Student: The target is a molybdate ABC transporter substrate-binding protein from Pseudomonadota.

Target sequence: MIHPLRHWLFVSLTSFVVAAFPAHARASELTLALANSTCEAMSRVGDLYRASHPARFIYLCKSSGLLAKGMRGGALKADVFVSADREWMDFAVEHGLVAADQVSSLGGNTLVVATPKNSPMQRLDWPELASDKVTAILIGDPSTAPFGRHAKEALEASGLWDRVKHKIQTRKNIELLADSLGTSSPNTVGILFKTNLTDQLRQLHTVDKKLHQPIRYYMAPLRASTGNADVTDFLKFVQGQAVSEIFQAEGFDVSAP

Starting binder: MSDNDGIDIFIYDDDDGVTIKVRRKRKLIMKITVSKSNLSKALKKVKPVVPDYSSLELLLFLF

Structure prediction before any mutation:
């Protein structure tokens, strides 16, 4: 007498595990509001970051003041602000664009003496700017260009200004100086930021930092972007050793302030 | 994701106006310099090269 077994004959729940093919994730967009001299270095950082993080970058390369005013007015949207001076970062903090405790130092710039690559000069001590080895000294216009003002400050603080001012030739901006120096005579030197050296120039000397006011860059996320994990991950990456090495290779001073 | 080609957009002030550069894997593929009043026209030339940049159109409101 066989009882019909009440079967476990479960409707085979073929779980339609829809194989969840990962949705095509769009790379994050990161908009960086950058002081001009950091843009090339930050683009190299972006390339390195992208090796392990899907990302696309907009690099807004302007004066720190134009960036800060544009963001304050709501016309400019950015995730990260890099200022070439403390005053414009303080402006951003005062206007609630960034949080003071999220401001970090990105590093500094270095004032250097350079010559055309075809020059026989390999080194030049600072006082030798006054010697017959040097017939012309290119600087930025001290009345309008910060790199020119820092050059004049260094020459004045060292007692050289009056001895060399007859050799001074000014250039409107640092890019024009670097370009014209590259095609100058072998006895011409220029005083410019290390970050603006080109492959047509040789560095002869690093200007002593005690001779001029500090050149420093500051970085912060915008407050509206602090909840964005992509921005947070990028900023953490920027503070790492590999990025410090990129900045150093680009000519930035990565020493602690 | 696999088609993320490393496109970057640089926007900077120049002596003559605003310059937009588009690079793919560090190779320059487009460079446009315009007055600020013509920025919308410049962005229309850039957009076909970078169709996935949603924030690019917001730059039309820089003023």
């Amino acid at each position: 007498m066989i009882h019909p077994l009440r079967h476990w004959l479960f409707v085979s729940l073929t779980s339609f595990v829809v194989a969840a093919f990962p949705a095509h994730a769009r790379a994050s967009e990161l908009t960086l509001a950058l002081a001009n001299s950091t843009c090339e270095a930050m683009s190299r950082v972006g390339d390195l970051y992208r090796a392990s993080h899907p990302a696309r970058f907009i690099y807004l390369c302007k004066s720190s003041g134009l960036l800060a005013k544009g963001m304050r007015g709501g016309a400019l949207k950015a995730d990260v602000f890099v200022s070439a001076d403390r005053e414009w970062m303080d402006f951003a903090v005062e206007h609630g664009l960034v949080a003071a405790d999220q401001v970090s130092s990105l590093g500094g710039n270095t004032l250097v003496v350079a010559t055309p690559k075809n020059s026989p000069m390999q080194r030049l001590d600072w006082p030798e700017l006054a010697s017959d080895k040097v017939t012309a000294i290119l600087i930025g216009d001290p009345s309008t260009a910060p790199f020119g003002r820092h050059a004049k400050e260094a020459l004045e603080a060292s007692g050289l200004w009056d001895r060399v001012k007859h050799k001074i030739q000014t250039r409107k901006n640092i890019e024009l100086l670097a370009d014209s120096l590259g095609t100058s005579s072998p006895n011409t030197v220029g005083i410019l930021f290390k970050t603006n050296l080109t492959d047509q120039l040789r560095q002869l000397h690093t200007v002593d930092k005690k001779l001029h006011q500090p050149i420093r860059y500051y970085m912060a996320p915008l407050r509206a972007s602090t909840g964005n994990a992509d921005v947070t991950d990028f900023l953490k990456f920027v503070q790492g050793q590999a990025v410090s090495e990129i900045f150093q290779a680009e000519g930035f001073d990565v020493s602690a302030p | 994701m696999s088609d993320n080609d490393g496109i970057d957009i640089f926007i900077y002030d120049d002596d003559d106006g605003v310059t937009i550069k588009v690079r793919r894997k560090r190779k320059l593929i487009m460079k446009i310099t315009v007055s600020k009043s013509n920025l919308s026209k410049a962005l229309k030339k850039v957009k076909p090269v970078v169709p996935d940049y949603s924030s690019l159109e917001l730059l039309l409101f820089l003023f």

All structures and shifts in binding here are predictions, not measurements.

Up, down, or flat: how does changing the binder's aspartate 8 to leucine and serine 54 to tyrosine affect binding?

Tutor: Down, with no reliable binding arrangement predicted. Asp8, on the binder's first strand, forms a salt bridge with target Arg50, and loop residue Ser54 hydrogen-bonds to target Glu29. Leucine cannot pair charges and tyrosine may be too bulky, so either could be responsible.

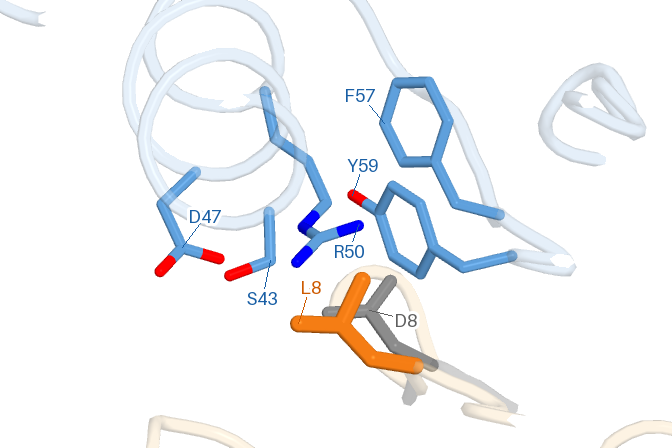
Aspartate 8 to leucine is overlaid on the earlier pose near target Asp47, Arg50 and Tyr59, with the old side chain gray, the new orange and target residues blue. Each close-up shows one of several predicted models, with close polar atoms joined by dashes; the text counts only contacts that most of the models share.

Student: Could aspartate 5 to glutamine weaken the interaction?

Tutor: Unlikely; it is predicted to stay similar. Neither side chain makes lasting contact from this loop. A salt bridge appears between binder Arg23 and target Glu40, without evident benefit.

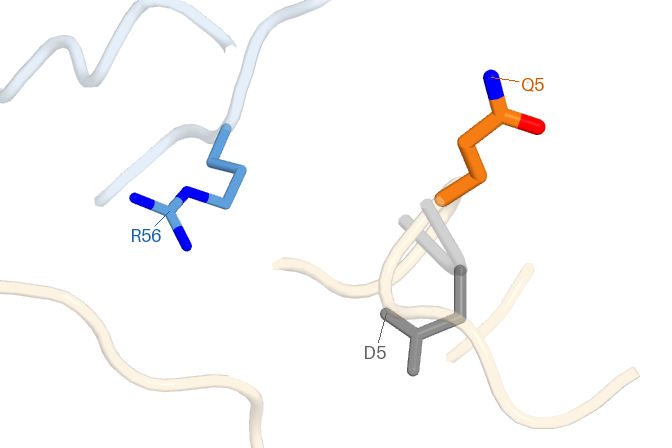
Aspartate 5 to glutamine is shown near target Arg56.

Student: How do aspartate 13 to asparagine and tyrosine 53 to histidine affect recognition of the target?

Tutor: Predicted recognition suffers. Neutral Asn13 still touches target Lys62 but loses the salt bridge. In the binder's loop, the smaller His53 keeps target Arg56 and Ile58 but lets go of Glu29 and Phe57. Either loss could matter.

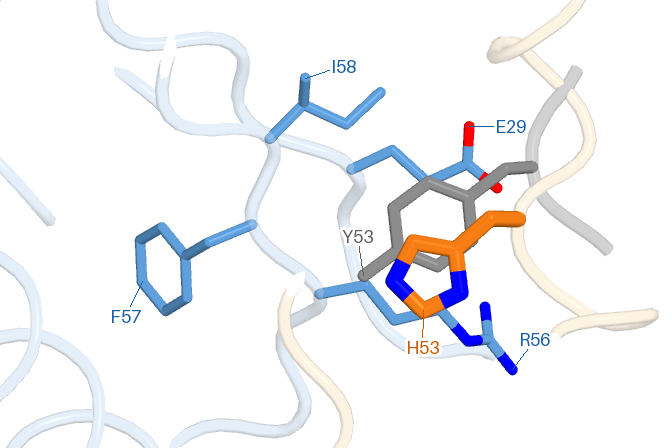
Tyrosine 53 to histidine is shown with target Glu29, Arg56, Phe57 and Ile58.

Student: Up, down, or flat for arginine 26 to lysine?

Tutor: Flat, by prediction. This loop residue still rests against target Asp47 but loses their salt bridge, suggesting that pairing is dispensable.

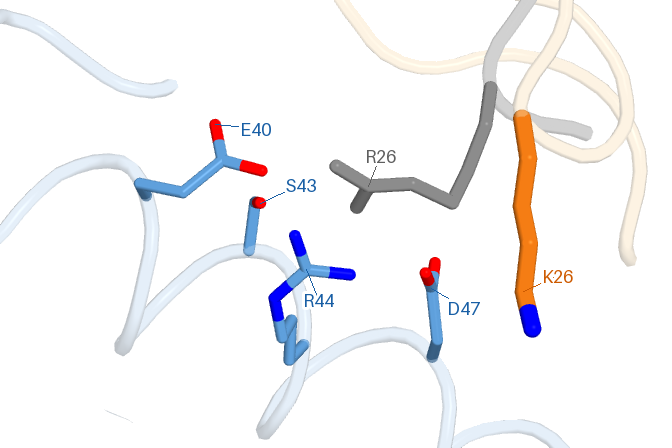
Arginine 26 to lysine is shown near target Arg44 and Asp47.

Student: Could tyrosine 12 to valine weaken binding?

Tutor: Unlikely; modelled binding stays similar. Valine suits a strand and preserves the contact with target Cys61, so the ring seems unnecessary here.

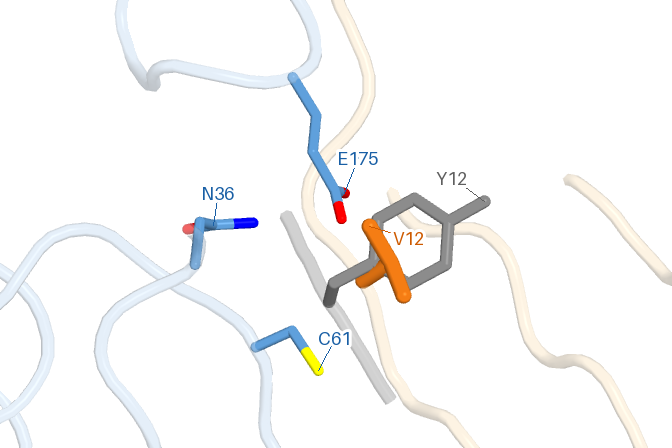
Tyrosine 12 to valine is shown with target Cys61 and Glu175.

Student: Help me understand the effect of leucine 62 to isoleucine.

Tutor: Predicted recognition is essentially the same. Leu62, on the binder's second helix, lies against target Leu76, whereas isoleucine only grazes target Leu60, Lys62 and Ala75. The looser fit appears tolerable.

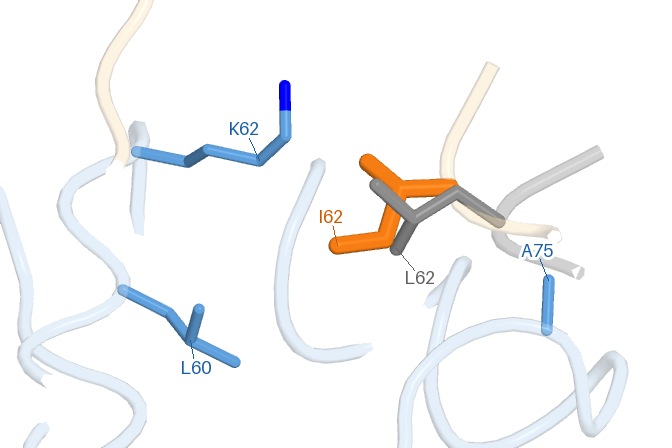
Leucine 62 to isoleucine is shown near target Leu60, Lys62 and Ala75, with the old binder overlaid on the new pose.

Student: Which way does binding go with aspartate 8 to leucine plus arginine 26 to methionine?

Tutor: Sharply down in the prediction, with no dependable pose. Both new side chains are uncharged, ruling out the salt bridges to target Arg50 and Asp47. Both trials containing Leu8 fare poorly, which casts suspicion on it, though neither isolates it.

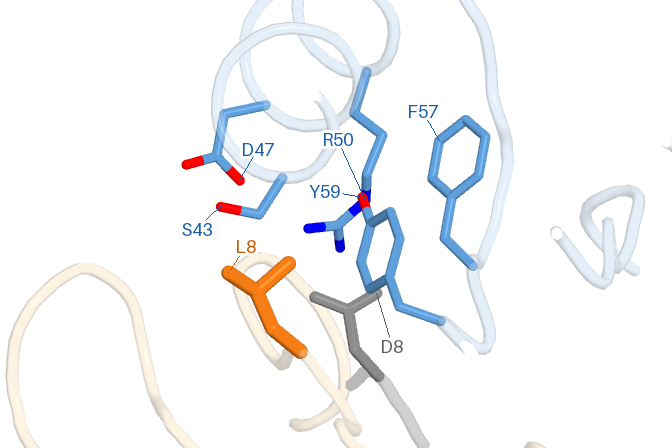
Aspartate 8 to leucine is shown with target Asp47, Arg50 and Tyr59.

Student: Could arginine 23 to histidine weaken the interaction?

Tutor: Yes, weaker binding is expected. Arg23, on the binder's second strand, only brushes target Ser43, and histidine makes no lasting contact. So small a difference hardly explains the result.

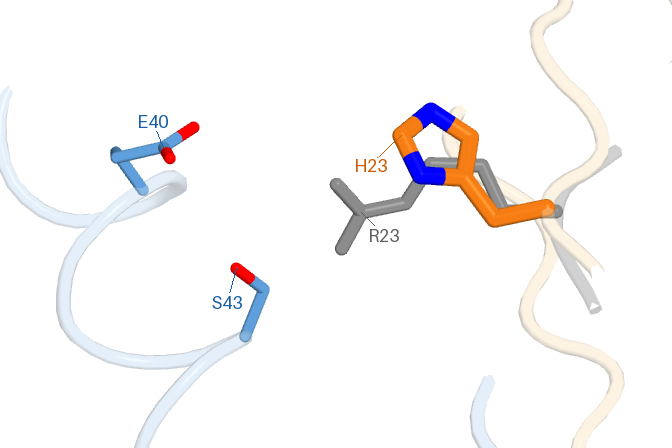
Arginine 23 to histidine is shown near target Glu40 and Ser43.

Student: What does phenylalanine 63 to leucine do to recognition?

Tutor: It looks unchanged in the prediction. Neither residue steadily engages the target from the binder's tail in this design.

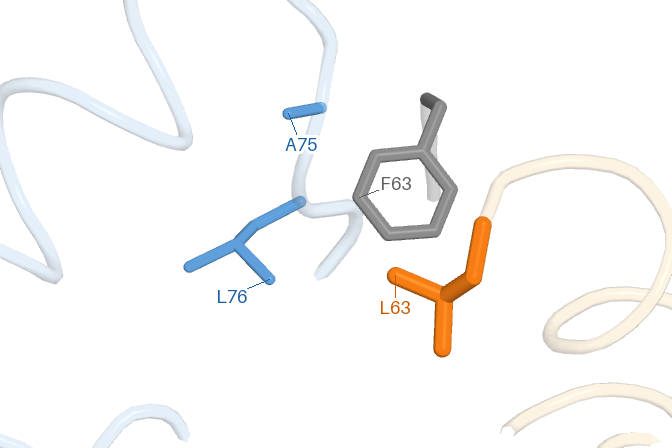
Phenylalanine 63 to leucine is shown near target Ala75 and Leu76, with the old binder overlaid on the new pose.

Student: Up, down, or flat for isoleucine 9 to tyrosine, phenylalanine 10 to aspartate, tyrosine 53 to glutamate and leucine 62 to tryptophan?

Tutor: Far down, with no convincing complex predicted. Binder Ile9 pairs its backbone with target Phe57 and Tyr59, while binder Phe10 and Tyr53 cover that same target strand. Replacing two rings with charges probably strips away packing, and the larger residues at 9 and 62 may crowd. Their separate effects are unknown.

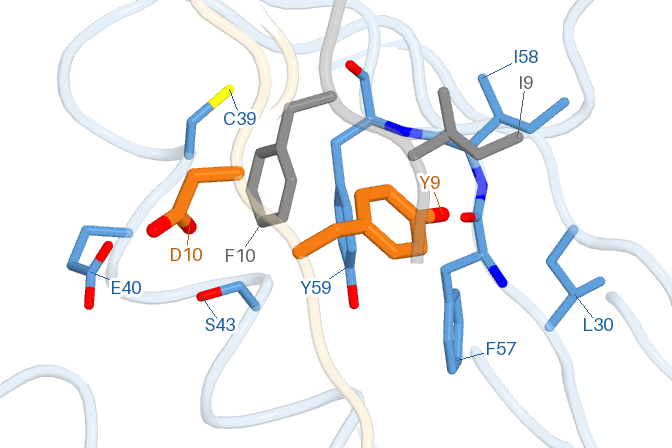
Isoleucine 9 to tyrosine and phenylalanine 10 to aspartate are overlaid on the earlier pose near target Ser43, Phe57, Ile58 and Tyr59.

Student: Could isoleucine 9 to phenylalanine alone weaken binding?

Tutor: Yes, that is the prediction. The backbone pairing and contact with target Ile58 survive, but binder Tyr53 loses its contact with target Glu29 and its hydrogen bond to target Phe57. The added bulk may nudge that loop aside.

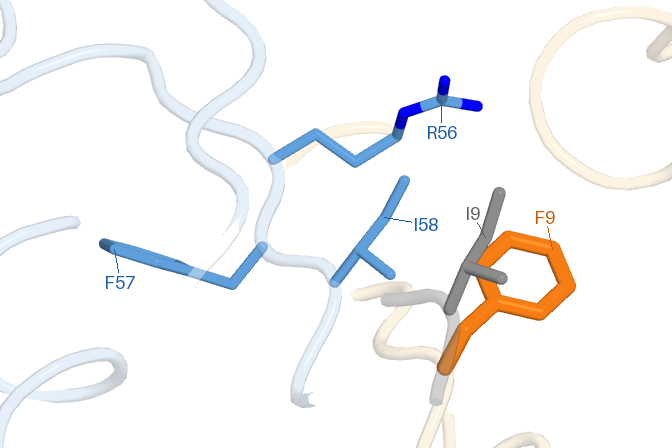
Isoleucine 9 to phenylalanine is shown with target Arg56, Phe57 and Ile58.

Student: How does recognition respond to tyrosine 12 to histidine?

Tutor: Computed recognition is about the same. Histidine keeps the contact with target Cys61 and adds a hydrogen bond to target Glu175, perhaps merely replacing bonds to water. The starting binder remains the working design.

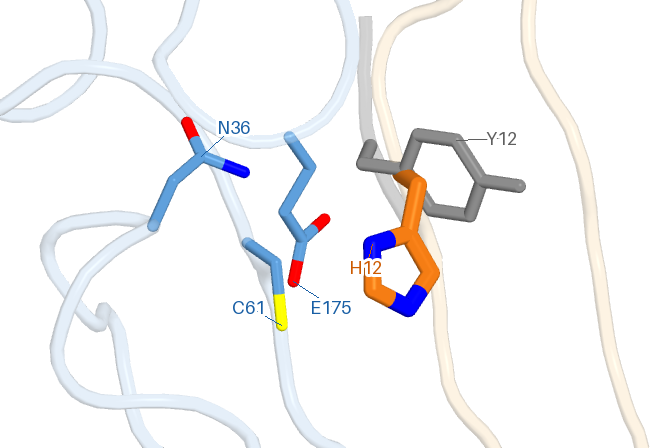
Tyrosine 12 to histidine is shown with target Cys61 and Glu175.

Student: Up, down, or flat for aspartate 14 to threonine with tyrosine 53 to phenylalanine?

Tutor: Up by a large predicted margin, making this the working design. Phe53 keeps the packing against target Glu29, Arg56, Phe57 and Ile58 while giving up the hydrogen bond to Phe57. Thr14 grazes target Leu176 from a loop where aspartate had no steady partner. Shedding a hydroxyl and a charge may make water easier to displace, but neither change can be credited alone.

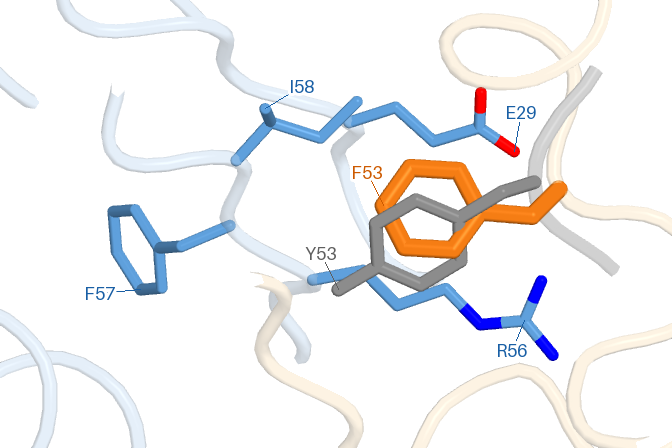
Tyrosine 53 to phenylalanine is shown with target Glu29, Arg56, Phe57 and Ile58.

Student: Could glycine 6 to lysine, aspartate 15 to glutamate, leucine 58 to aspartate and leucine 62 to methionine weaken the interaction?

Tutor: Unlikely; they are predicted to strengthen it, and all join the working design. On the second helix, Asp58 forms a salt bridge with target Lys77 where leucine had no lasting contact, and flexible Met62 stays against target Leu76 and Lys77. Lys6 now leans on target Arg50, while Glu15, like aspartate, skims target Leu176. The new charge pair is a plausible contributor, though not isolated.

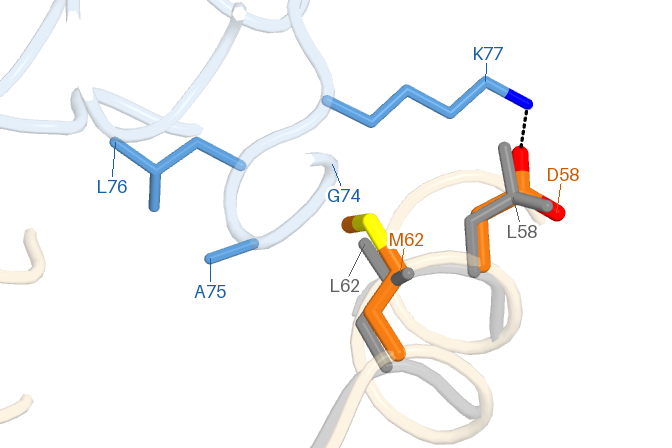
Leucine 62 to methionine and leucine 58 to aspartate are shown with target Leu76 and Lys77.

Student: I wonder how threonine 19 to lysine affects recognition.

Tutor: Predicted recognition improves, and the working design takes Lys19. Threonine has no steady contact from the second strand, but the longer lysine just reaches target Glu175, suggesting charge attraction. Binder Tyr12 also meets Glu175, and binder Asp13 trades its salt bridge with target Lys62 for a backbone hydrogen bond to target Asn173.

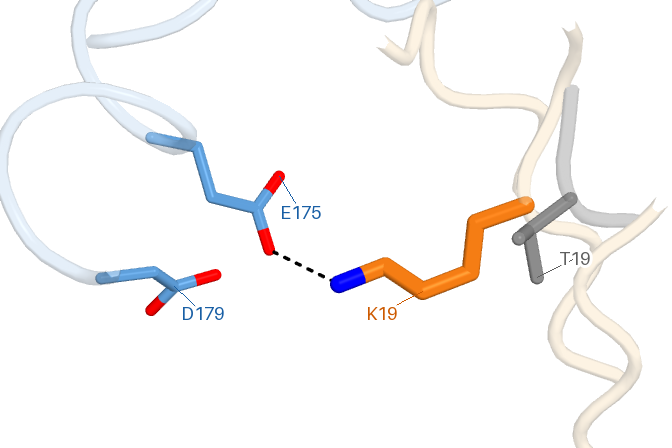
Threonine 19 to lysine is shown near target Glu175 and Asp179.

Student: Which way does binding go with tyrosine 12 to serine and phenylalanine 63 to tyrosine?

Tutor: Down, by prediction. Little Ser12 scarcely reaches target Cys61 and Glu175, which tyrosine covers. In the working design Phe63 now nestles against target Leu60 and Lys62, whereas Tyr63 offers only a hydrogen bond to Lys62. Lost packing at either site may be the cause.

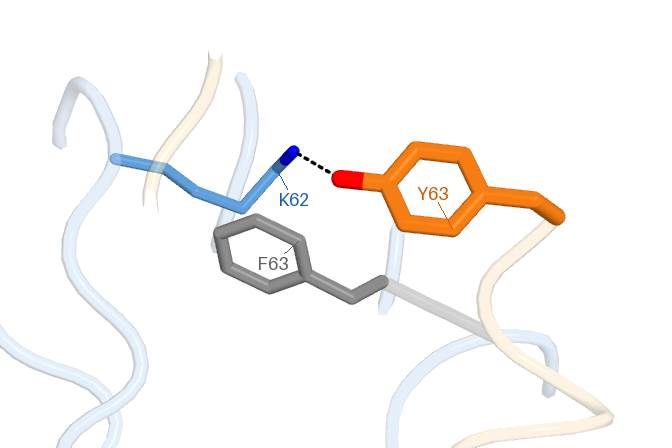
Phenylalanine 63 to tyrosine is shown near target Lys62, with the old binder overlaid on the new pose.

Student: Could serine 40 to lysine and proline 51 to glycine weaken binding?

Tutor: Yes, modelled binding weakens. Neither position steadily touches the target before or after, yet binder Leu59 and Phe63 lose contacts. Glycine might loosen the loop leading into their end of the chain, though Lys40 in the first helix could also matter.

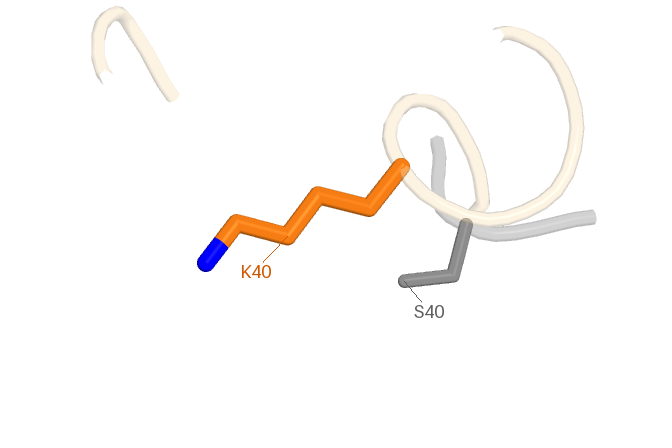
Serine 40 to lysine is shown with no target residue close enough to draw.

Student: What happens to recognition with isoleucine 7 to aspartate, isoleucine 11 to phenylalanine, tyrosine 12 to methionine and leucine 59 to phenylalanine?

Tutor: It suffers greatly in the prediction, and the binder shifts. Leu59 sits on target Thr31 and Ile58, whereas Phe59 lies around target Leu60, Leu67 and Leu76. On the first strand, Phe11 keeps the backbone pairing, Met12 loses target Glu175, and Asp7 brings a charge near target Phe57. The larger rings may force the shift, so broader contact need not mean a better fit.

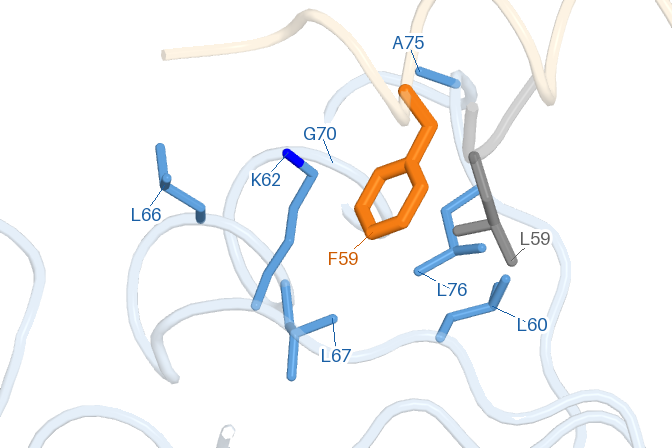
Leucine 59 to phenylalanine is shown near target Leu60, Leu67 and Leu76, with the old binder overlaid on the new pose.

Student: Which design comes out best overall?

Tutor: The one carrying Lys6, Thr14, Glu15, Lys19, Phe53, Asp58 and Met62, predicted to bind far better than the start: MSDNDKIDIFIYDTEDGVKIKVRRKRKLIMKITVSKSNLSKALKKVKPVVPDFSSLEDLLFMF

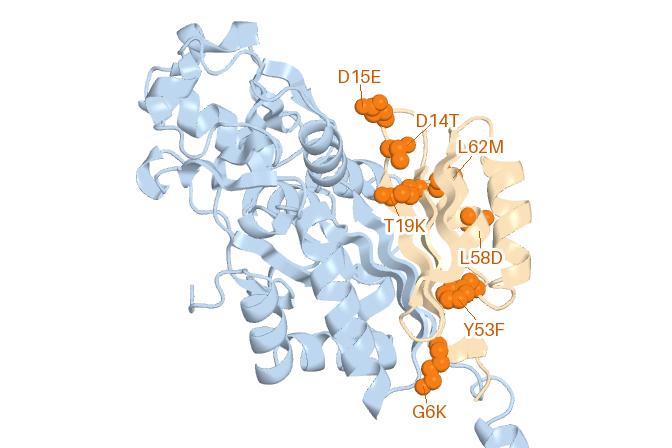
The final complex shows the target pale blue, the binder pale orange and the changed side chains as orange spheres.

Student: What does this target want from a binder?

Tutor: The predictions favor a strand whose backbone pairs with target Phe57, Tyr59 and Cys61. On the binder, that means hydrophobic Ile9, Phe10 and Ile11, an acidic residue at 8 facing target Arg50, and probably something larger than serine at 12.

Around that strand, they favor phenylalanine at 53 over target Ile58, a small hydrogen-bonding residue at 54 for target Glu29, and nonpolar packing from 59, 62 and 63. Lysine at 19 near target Glu175 helps on its own, while Thr14, Phe53 and Asp58 are supported only alongside other changes.

They argue against extra bulk at 9 and histidine at 23 and, less certainly, against leucine at 8, charges at 10 or 53, glycine at 51 and a ring at 59.